Designing a helical minibinder against a Bacillales Holliday junction resolvase

The chemical problem at this site is to cover an exposed helix on which greasy and aromatic side chains alternate with charged ones. A binder has to bury the former without stranding the latter, and also fit against the neighbouring strand and loops. The target is a Holliday junction resolvase from Bacillales, and the binder is a helical protein of 68 residues. Both the structures and the binding effects described here are calculated, and none comes from an experiment.

Target sequence: MIEFTVYGEPVAQGRPRFSSKNGIVTVRDPAKSKDFKHYVKMVASQNKPPQLFEGPLKLEIIVYKATLKSFSKKKLQQAEEGKLRPITKPDVDNYAKGIKDALKSVVWKDDSQVVDLVVRKYYSQTPRVIVKVTEME

Starting binder: SDEDSDAYKQMLRQAKAVLENLEKRAREGGSEELLEQVKEMRKFIRRIRRRVREEEREEREEREEDEQ

Computed backbone of the complex, before any changes:
């Protein structure tokens, strides 16, 4: 089992950006999404297994978005208890896509090894992503 | 935008904390792999600093345009 935490505001996989320069269309991964995945990869590398996992895996991702400055003390407590949860973008599957992209060739060989995926989204005064990878055998 | 600047500033702050821990571990008995992680984190931090500066400049320029 491997578990690690990436502190800071979580960034989901962004949509490809299209730009046109003199009639030429370019498709790019957004810089913030790419930079966050690089950061996740470096944190994961500090906790990587001695050898890449080769069997079936469970991937658990807990996203903690920063609480809003407008939150009252009651809302802050409800958020930390998991009772007040974000219903805004980004979607949980876009967070998962970014994390899986970052862990390929660091923790596992192929994304197809992930047979169970759990993603949850919360608020916290300490924004972060918790990642847990469990061998299912 | 302000959300991008806040995300990069948080990433920068947290990456600096990670680097400090890595450097401490490297001094206490660093492996070649740990030293490479230190070098990679330093390069990353330099890039994120540049992105923070770029966003702050863009925000300032937008504010000045709106004030006219």
């Amino acid at each position: 089992m491997i578990e690690f935490t990436v502190y800071g505001e979580p960034v989901a996989q962004g949509r490809p950006r299209f730009s046109s320069k003199n009639g030429i269309v370019t498709v790019r991964d957004p810089a913030k999404s790419k930079d966050f995945k690089h950061y996740v990869k470096m944190v994961a590398s500090q906790n990587k297994p001695p050898q890449l996992f080769e069997g079936p895996l469970k991937l658990e991702i807990i996203v903690y978005k920063a609480t809003l400055k407008s939150f009252s003390k009651k809302k802050l407590q409800q958020a930390e208890e998991g009772k007040l949860r974000p219903i805004t973008k980004p979607d949980v599957d876009n967070y998962a896509k970014g994390i899986k992209d970052a862990l390929k060739s660091v923790v596992w060989k192929d994304d197809s090894q992930v047979v169970d995926l759990v993603v949850r989204k919360y608020y916290s005064q300490t924004p972060r992503v918790i990642v847990k990878v469990t061998e299912m055998e | 935008s302000d959300e991008d600047s806040d995300a990069y500033k948080q990433m920068l702050r947290q990456a600096k904390a990670v680097l400090e821990n890595l450097e401490k571990r490297a001094r206490e008995g660093g492996s070649e792999e740990l030293l490479e992680q230190v070098k990679e984190m330093r390069k990353f931090i330099r890039r994120i600093r540049r992105r923070v500066r770029e966003e702050e400049r863009e925000e300032r320029e937008e504010r000045e345009e709106d004030e006219q």

In the starting model, the binder's first helix lays Y8 against target K32 and D35, and M11 against target D35, F36 and Y39. The second helix puts F44 on target H38, Y39 and M42. Salt bridges link binder D4 to target K32, binder E33 to target K48, and binder R47 and R51 to target D35. Every substitution is in the binder, and each variant is compared with the baseline, meaning the best design up to that point.

1. Y8W gives a large predicted loss. The tyrosine packs on target K32 and D35 and hydrogen bonds to D35 and the K32 backbone, whereas tryptophan makes no lasting contact. The binder shifts: its Q14 finds hydrogen bonds to target T5, Y7 and Y39, but D4 and Q10 lose their partners. The larger ring, with no hydroxyl, probably cannot reproduce the tyrosine's fit.

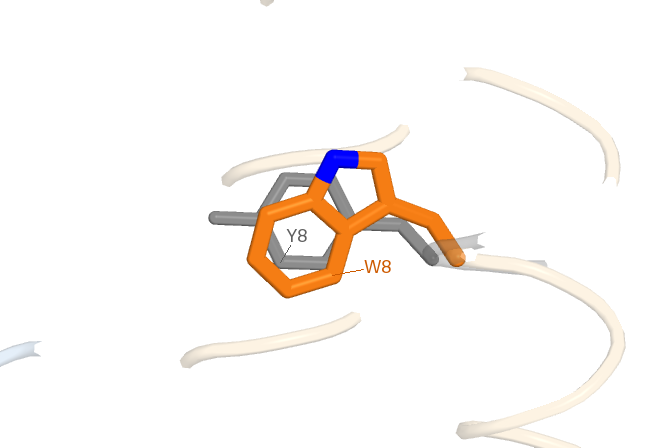
Y8W, with the old binder laid onto the new pose, the old side chain gray and the new one orange; target residues, blue in these close-ups, are too distant to appear. Throughout, dashed lines are the polar contacts of just the one model drawn; the description keeps to bonds found in a majority of the models.

2. Y8R+A15G is predicted to diminish binding sharply, and no reliable bound arrangement emerges. Arginine might seem a good partner for target D35, but it gives up the ring and brings positive charge near target K32. Glycine removes a methyl group that grazes target Y39 and may loosen the first helix. Either substitution could be responsible.

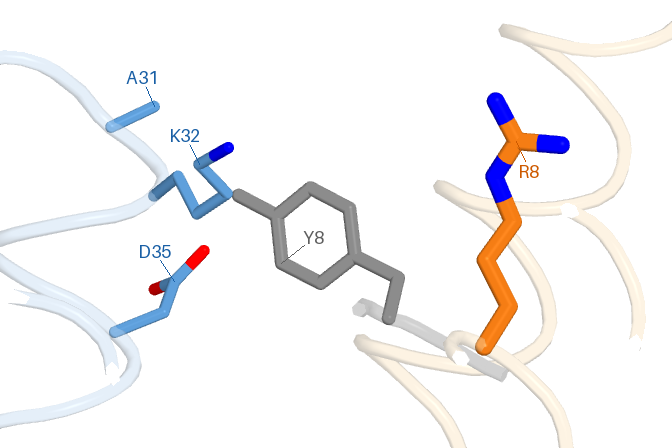
Y8R laid onto the earlier design's pose, beside target A31, K32 and D35.

3. With Q14D+E33R, predicted binding is greatly reduced and the binder's placement becomes uncertain. Q14 had rested on target Y7, and E33 had paired with target K48. Arginine facing lysine would replace attraction with repulsion, while aspartate is a poor partner for an aromatic face, but the two effects cannot be separated here.

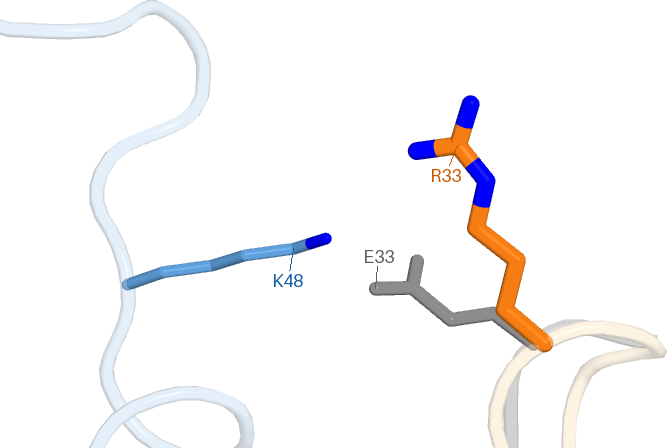
E33R laid onto the earlier design's pose, beside target K48.

4. M11F is expected to hurt badly, leaving no trustworthy model of the complex. Methionine in the first helix nestles against target D35, F36 and Y39. Phenylalanine is also hydrophobic, so the likely trouble is shape: a flexible chain can bend into a space that a rigid ring cannot.

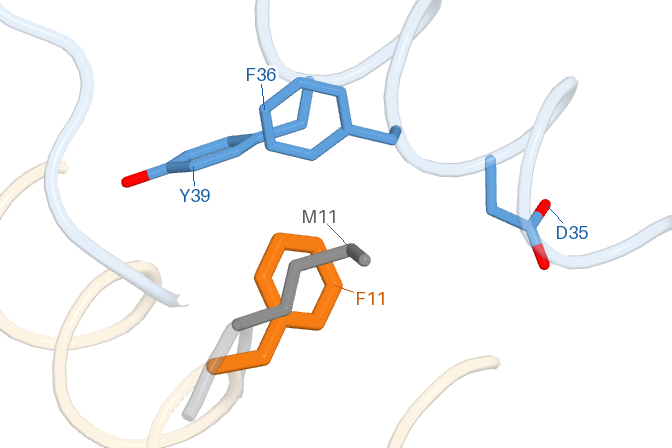
M11F laid onto the earlier design's pose, with target D35, F36 and Y39.

5. I48R brings a steep predicted loss, with no dependable docking. The isoleucine, in the second helix, packs against target D35. That acid already pairs with binder R47 and R51, so another arginine may crowd positive charge together while removing a compact packing group.

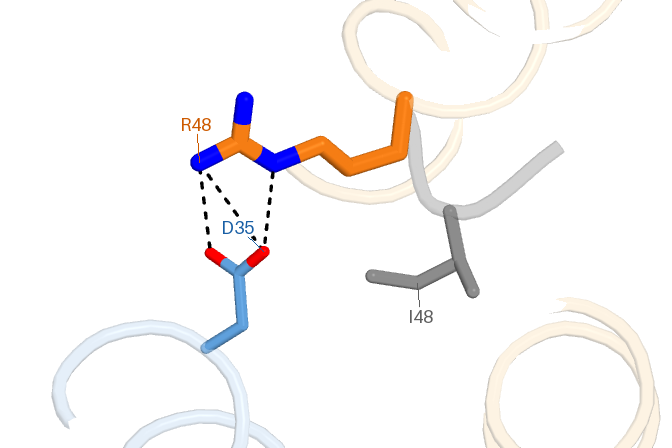
I48R next to target D35.

6. For E33Y, predicted binding is much reduced. Tyrosine packs on target K48 and hydrogen bonds to the backbone of target S45, but the glutamate's salt bridge to K48 is gone. The new contacts apparently do not pay for losing the charge pair or accommodating a bulky ring.

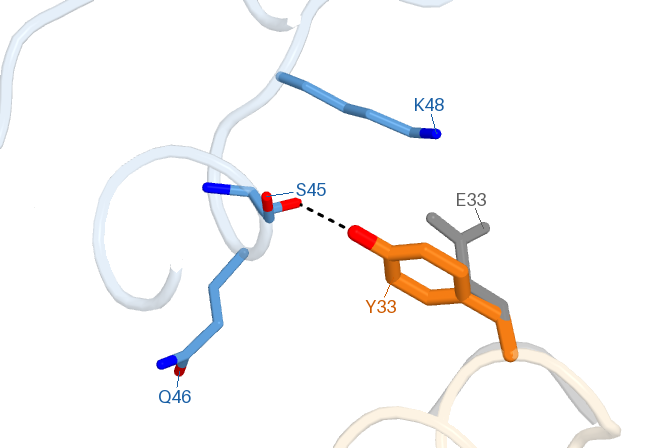
E33Y with target S45, Q46 and K48.

7. M41L is predicted to diminish binding severely, and the complex can no longer be modelled with confidence. Binder M41 lies on target M42. Leucine keeps the hydrophobic character but branches where methionine is slender, which may make it an awkward fit.

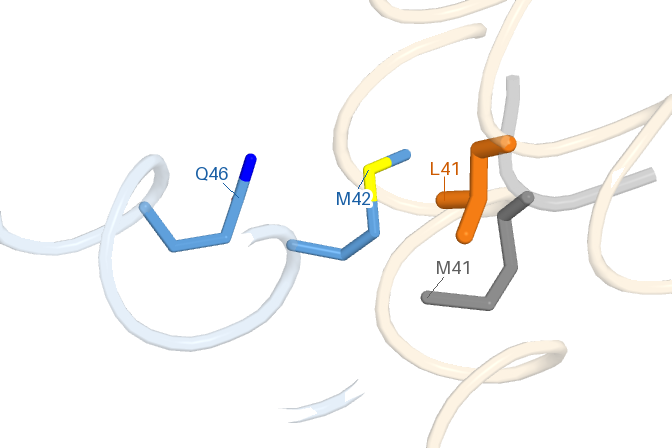
M41L near target M42 and Q46.

8. A7I yields a predicted gain and becomes the baseline. Alanine in the first helix only brushes target E9 and K32, while isoleucine packs on both. Charged residues have hydrocarbon stems, and the larger side chain plausibly fills the gap against them.

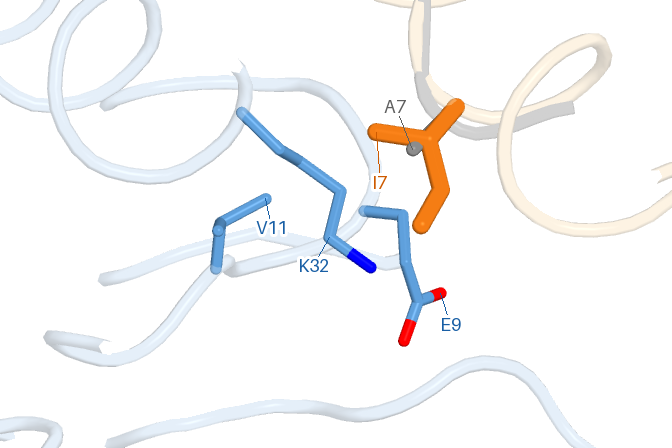
A7I among target E9, V11 and K32.

9. A15V+M41G is expected to hurt considerably. In the new baseline A15 packs on target Y39, and valine extends that contact to target M42. Glycine at 41, however, scarcely reaches M42, and binder I7 loses its packing on target E9. Valine may push the helices out of position, or glycine may weaken the second helix.

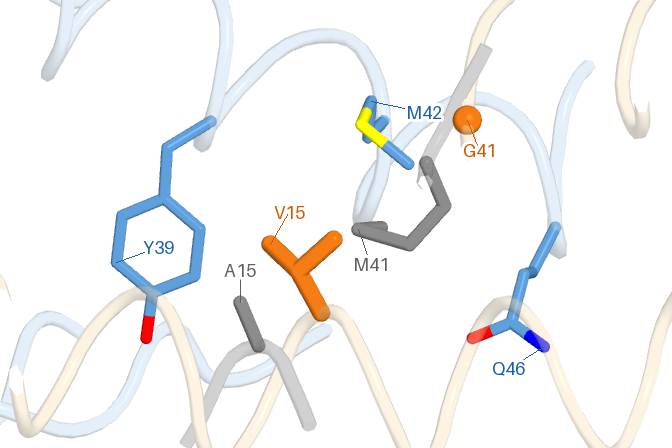
A15V+M41G with target Y39, M42 and Q46.

10. F44H produces a large predicted loss, without a credible bound structure. Phenylalanine spans target H38, Y39 and M42 at the centre of the site. Histidine is smaller and more polar, and presumably covers this patch less well in this baseline.

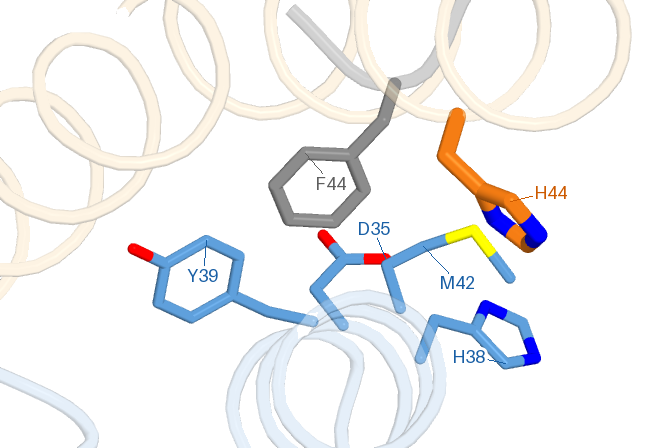
F44H facing target D35, H38, Y39 and M42.

11. With M41S+F44H, predicted binding again falls far below the baseline and the placement is unresolved. Both original side chains pack on target M42. Since F44H alone already does comparable damage, this variant says little about serine at 41.

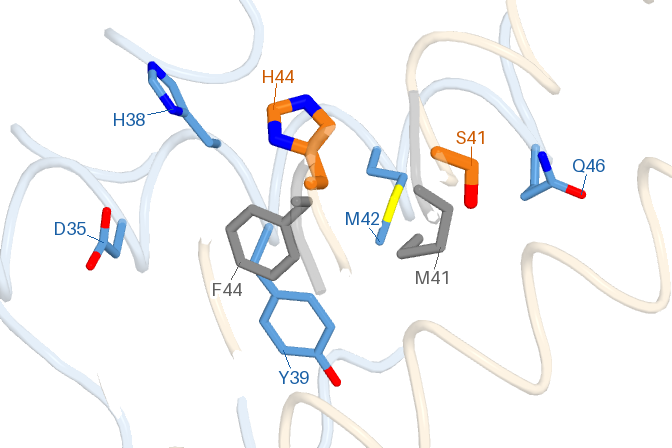
M41S+F44H with target D35, H38, Y39, M42 and Q46.

12. E33N leaves predicted binding essentially unchanged, so the baseline stays. Asparagine gives up the salt bridge and makes only glancing contact with target K48. The charge pair is therefore dispensable, at least with I7 present, which suggests that the earlier E33Y loss owes more to the ring than to the missing charge.

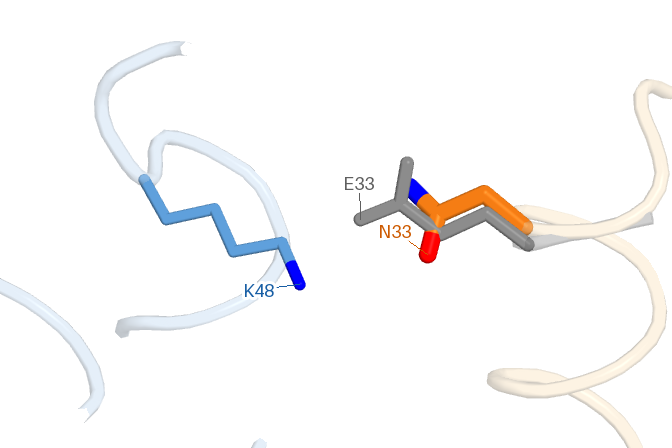
E33N beside target K48.

13. A15S is predicted to diminish binding. Alanine's methyl group packs on target Y39, while serine only skims it. A hydroxyl is probably less comfortable against this ring, and serine also favors helices less than alanine does.

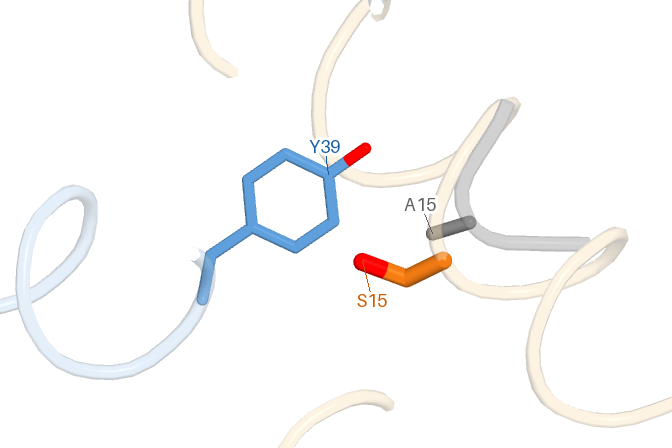
A15S next to target Y39.

14. Q14G+M41S is predicted to boost binding, and both substitutions join A7I in the baseline. Position 14 gives up its packing on target Y7 and just grazes Y39, while S41 still packs on target M42. Binder A15 and V18 now also pack on M42, and binder Q10 on target G8. In exchange, binder Y8 loses its hydrogen bond to the target K32 backbone, and binder L22 leaves target Q46. Less bulk may let the first helix settle closer, though neither substitution can be credited alone.

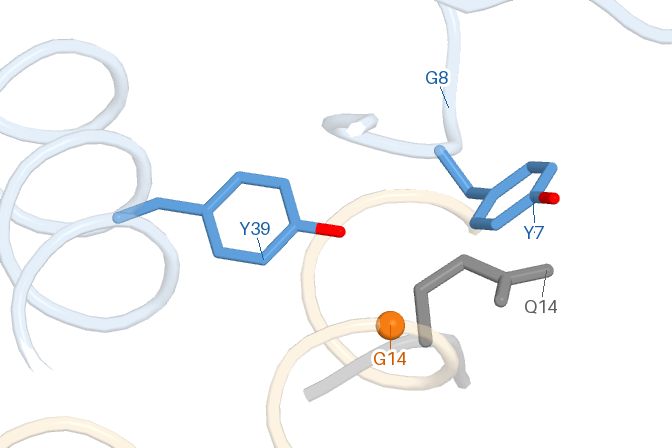
Q14G near target Y7, G8 and Y39.

15. Q37L+F44H makes no appreciable difference to predicted binding and is not kept. Position 37, in the second helix, touches the target only lightly before and after. H44 loses packing on target M42 but keeps D35, H38 and Y39, adding a hydrogen bond to the D35 backbone. Binder L22 reaches target M42 and binder R25 engages target Q46, while binder I48 leaves D35. These rearrangements may offset the cost of histidine.

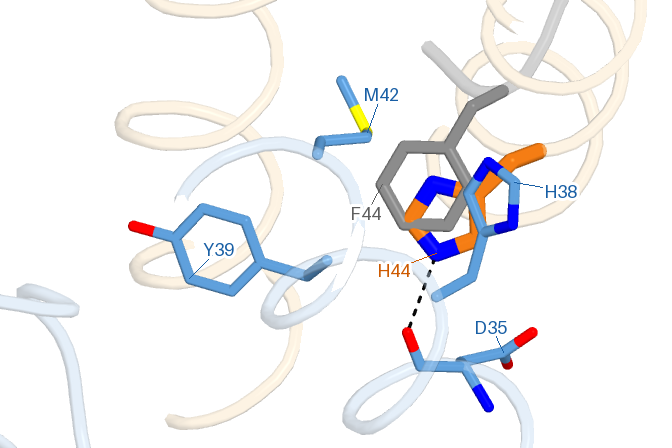
F44H with target D35, H38, Y39 and M42.

16. After Q37L+R47K, predicted binding is about the same. Leucine packs on target S45, which glutamine only brushed. R47 has only marginal contact with target D35 and H38 in this baseline, and lysine forms a salt bridge to D35. Binder R25 also hydrogen bonds to the target Q46 backbone. The extra contacts bring no clear advantage, so the baseline stands.

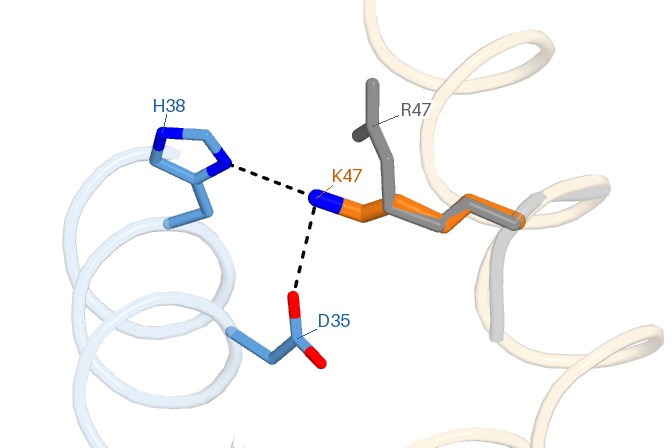
R47K beside target D35 and H38.

17. K43R+F44H results in a predicted loss. Neither lysine nor arginine at 43 holds a target contact. H44 hydrogen bonds to target H38 and packs on H38 and M42, but loses D35 and Y39. Binder I48 also leaves D35, although binder Y8 gains packing on target K32. Poorer coverage of Y39 may explain the difference from variant 15, but the accompanying substitution differs too.

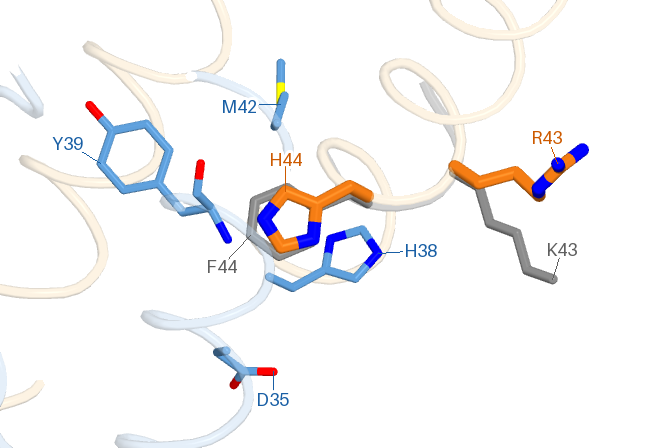
K43R+F44H with target D35, H38, Y39 and M42.

18. A15S+E59V is predicted to be neutral and is not carried forward. Serine now keeps alanine's packing on target Y39 and M42, and position 59 has no lasting target contact with either side chain. The altered seating of the first helix may accommodate serine better than in variant 13, though an indirect effect of E59V is possible.

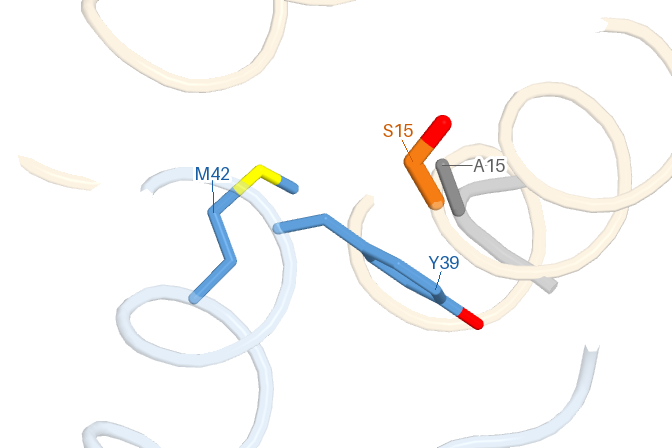
A15S against target Y39 and M42.

19. R47K alone leaves predicted binding level with the baseline and is not adopted. Lysine again makes the salt bridge to target D35 in place of arginine's slight contact. That acid already has binder R51 as a partner, so another exposed charge pair may add little.

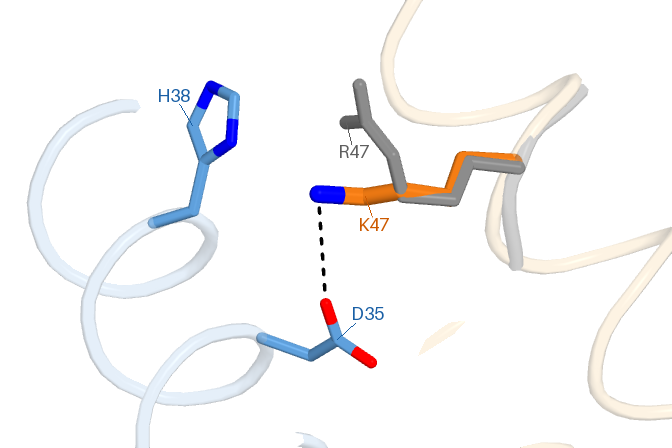
R47K with target D35 and H38.

The best design overall is variant 14, carrying A7I+Q14G+M41S. Its predicted binding is improved over the start, and its interface is modelled with confidence.

Final binder: SDEDSDIYKQMLRGAKAVLENLEKRAREGGSEELLEQVKESRKFIRRIRRRVREEEREEREEREEDEQ

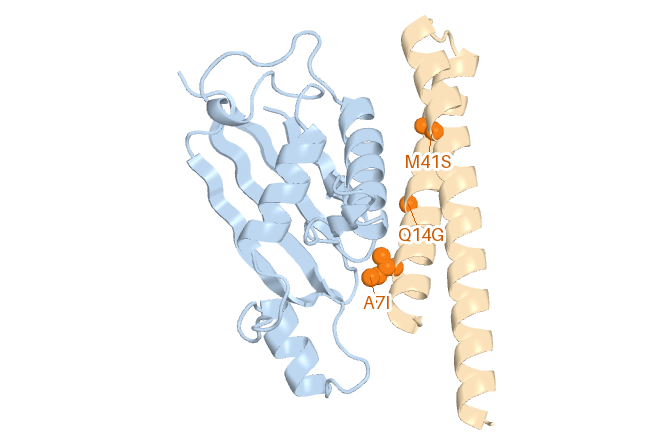
The final complex, with the target pale blue, the binder pale orange and the side chains that differ from the start shown as orange spheres.

The predictions favor a binder that fits closely along the target helix from K32 to Q46. At the core, they favor tyrosine at binder position 8 to pack on and hydrogen bond to target D35, flexible methionine at 11 against target F36 and Y39, and phenylalanine at 44 across target H38, Y39 and M42. Isoleucine suits position 7, against target E9 and K32, and does better than arginine at 48. Small residues suit the middle of the interface: alanine at 15, and glycine at 14 together with serine at 41, a combination in which binder V18 packs on target M42.

Around this core, binder D4, E33 and R51 pair with target K32, K48 and D35, although asparagine serves about as well at 33, and either lysine or arginine will do at 47. The predictions argue against tryptophan at 8, phenylalanine at 11, tyrosine at 33 and leucine at 41. Histidine at 44 and serine at 15 are tolerated in some combinations and costly in others. Overall, the fit of the two helices appears to matter more than an added hydrogen bond or salt bridge.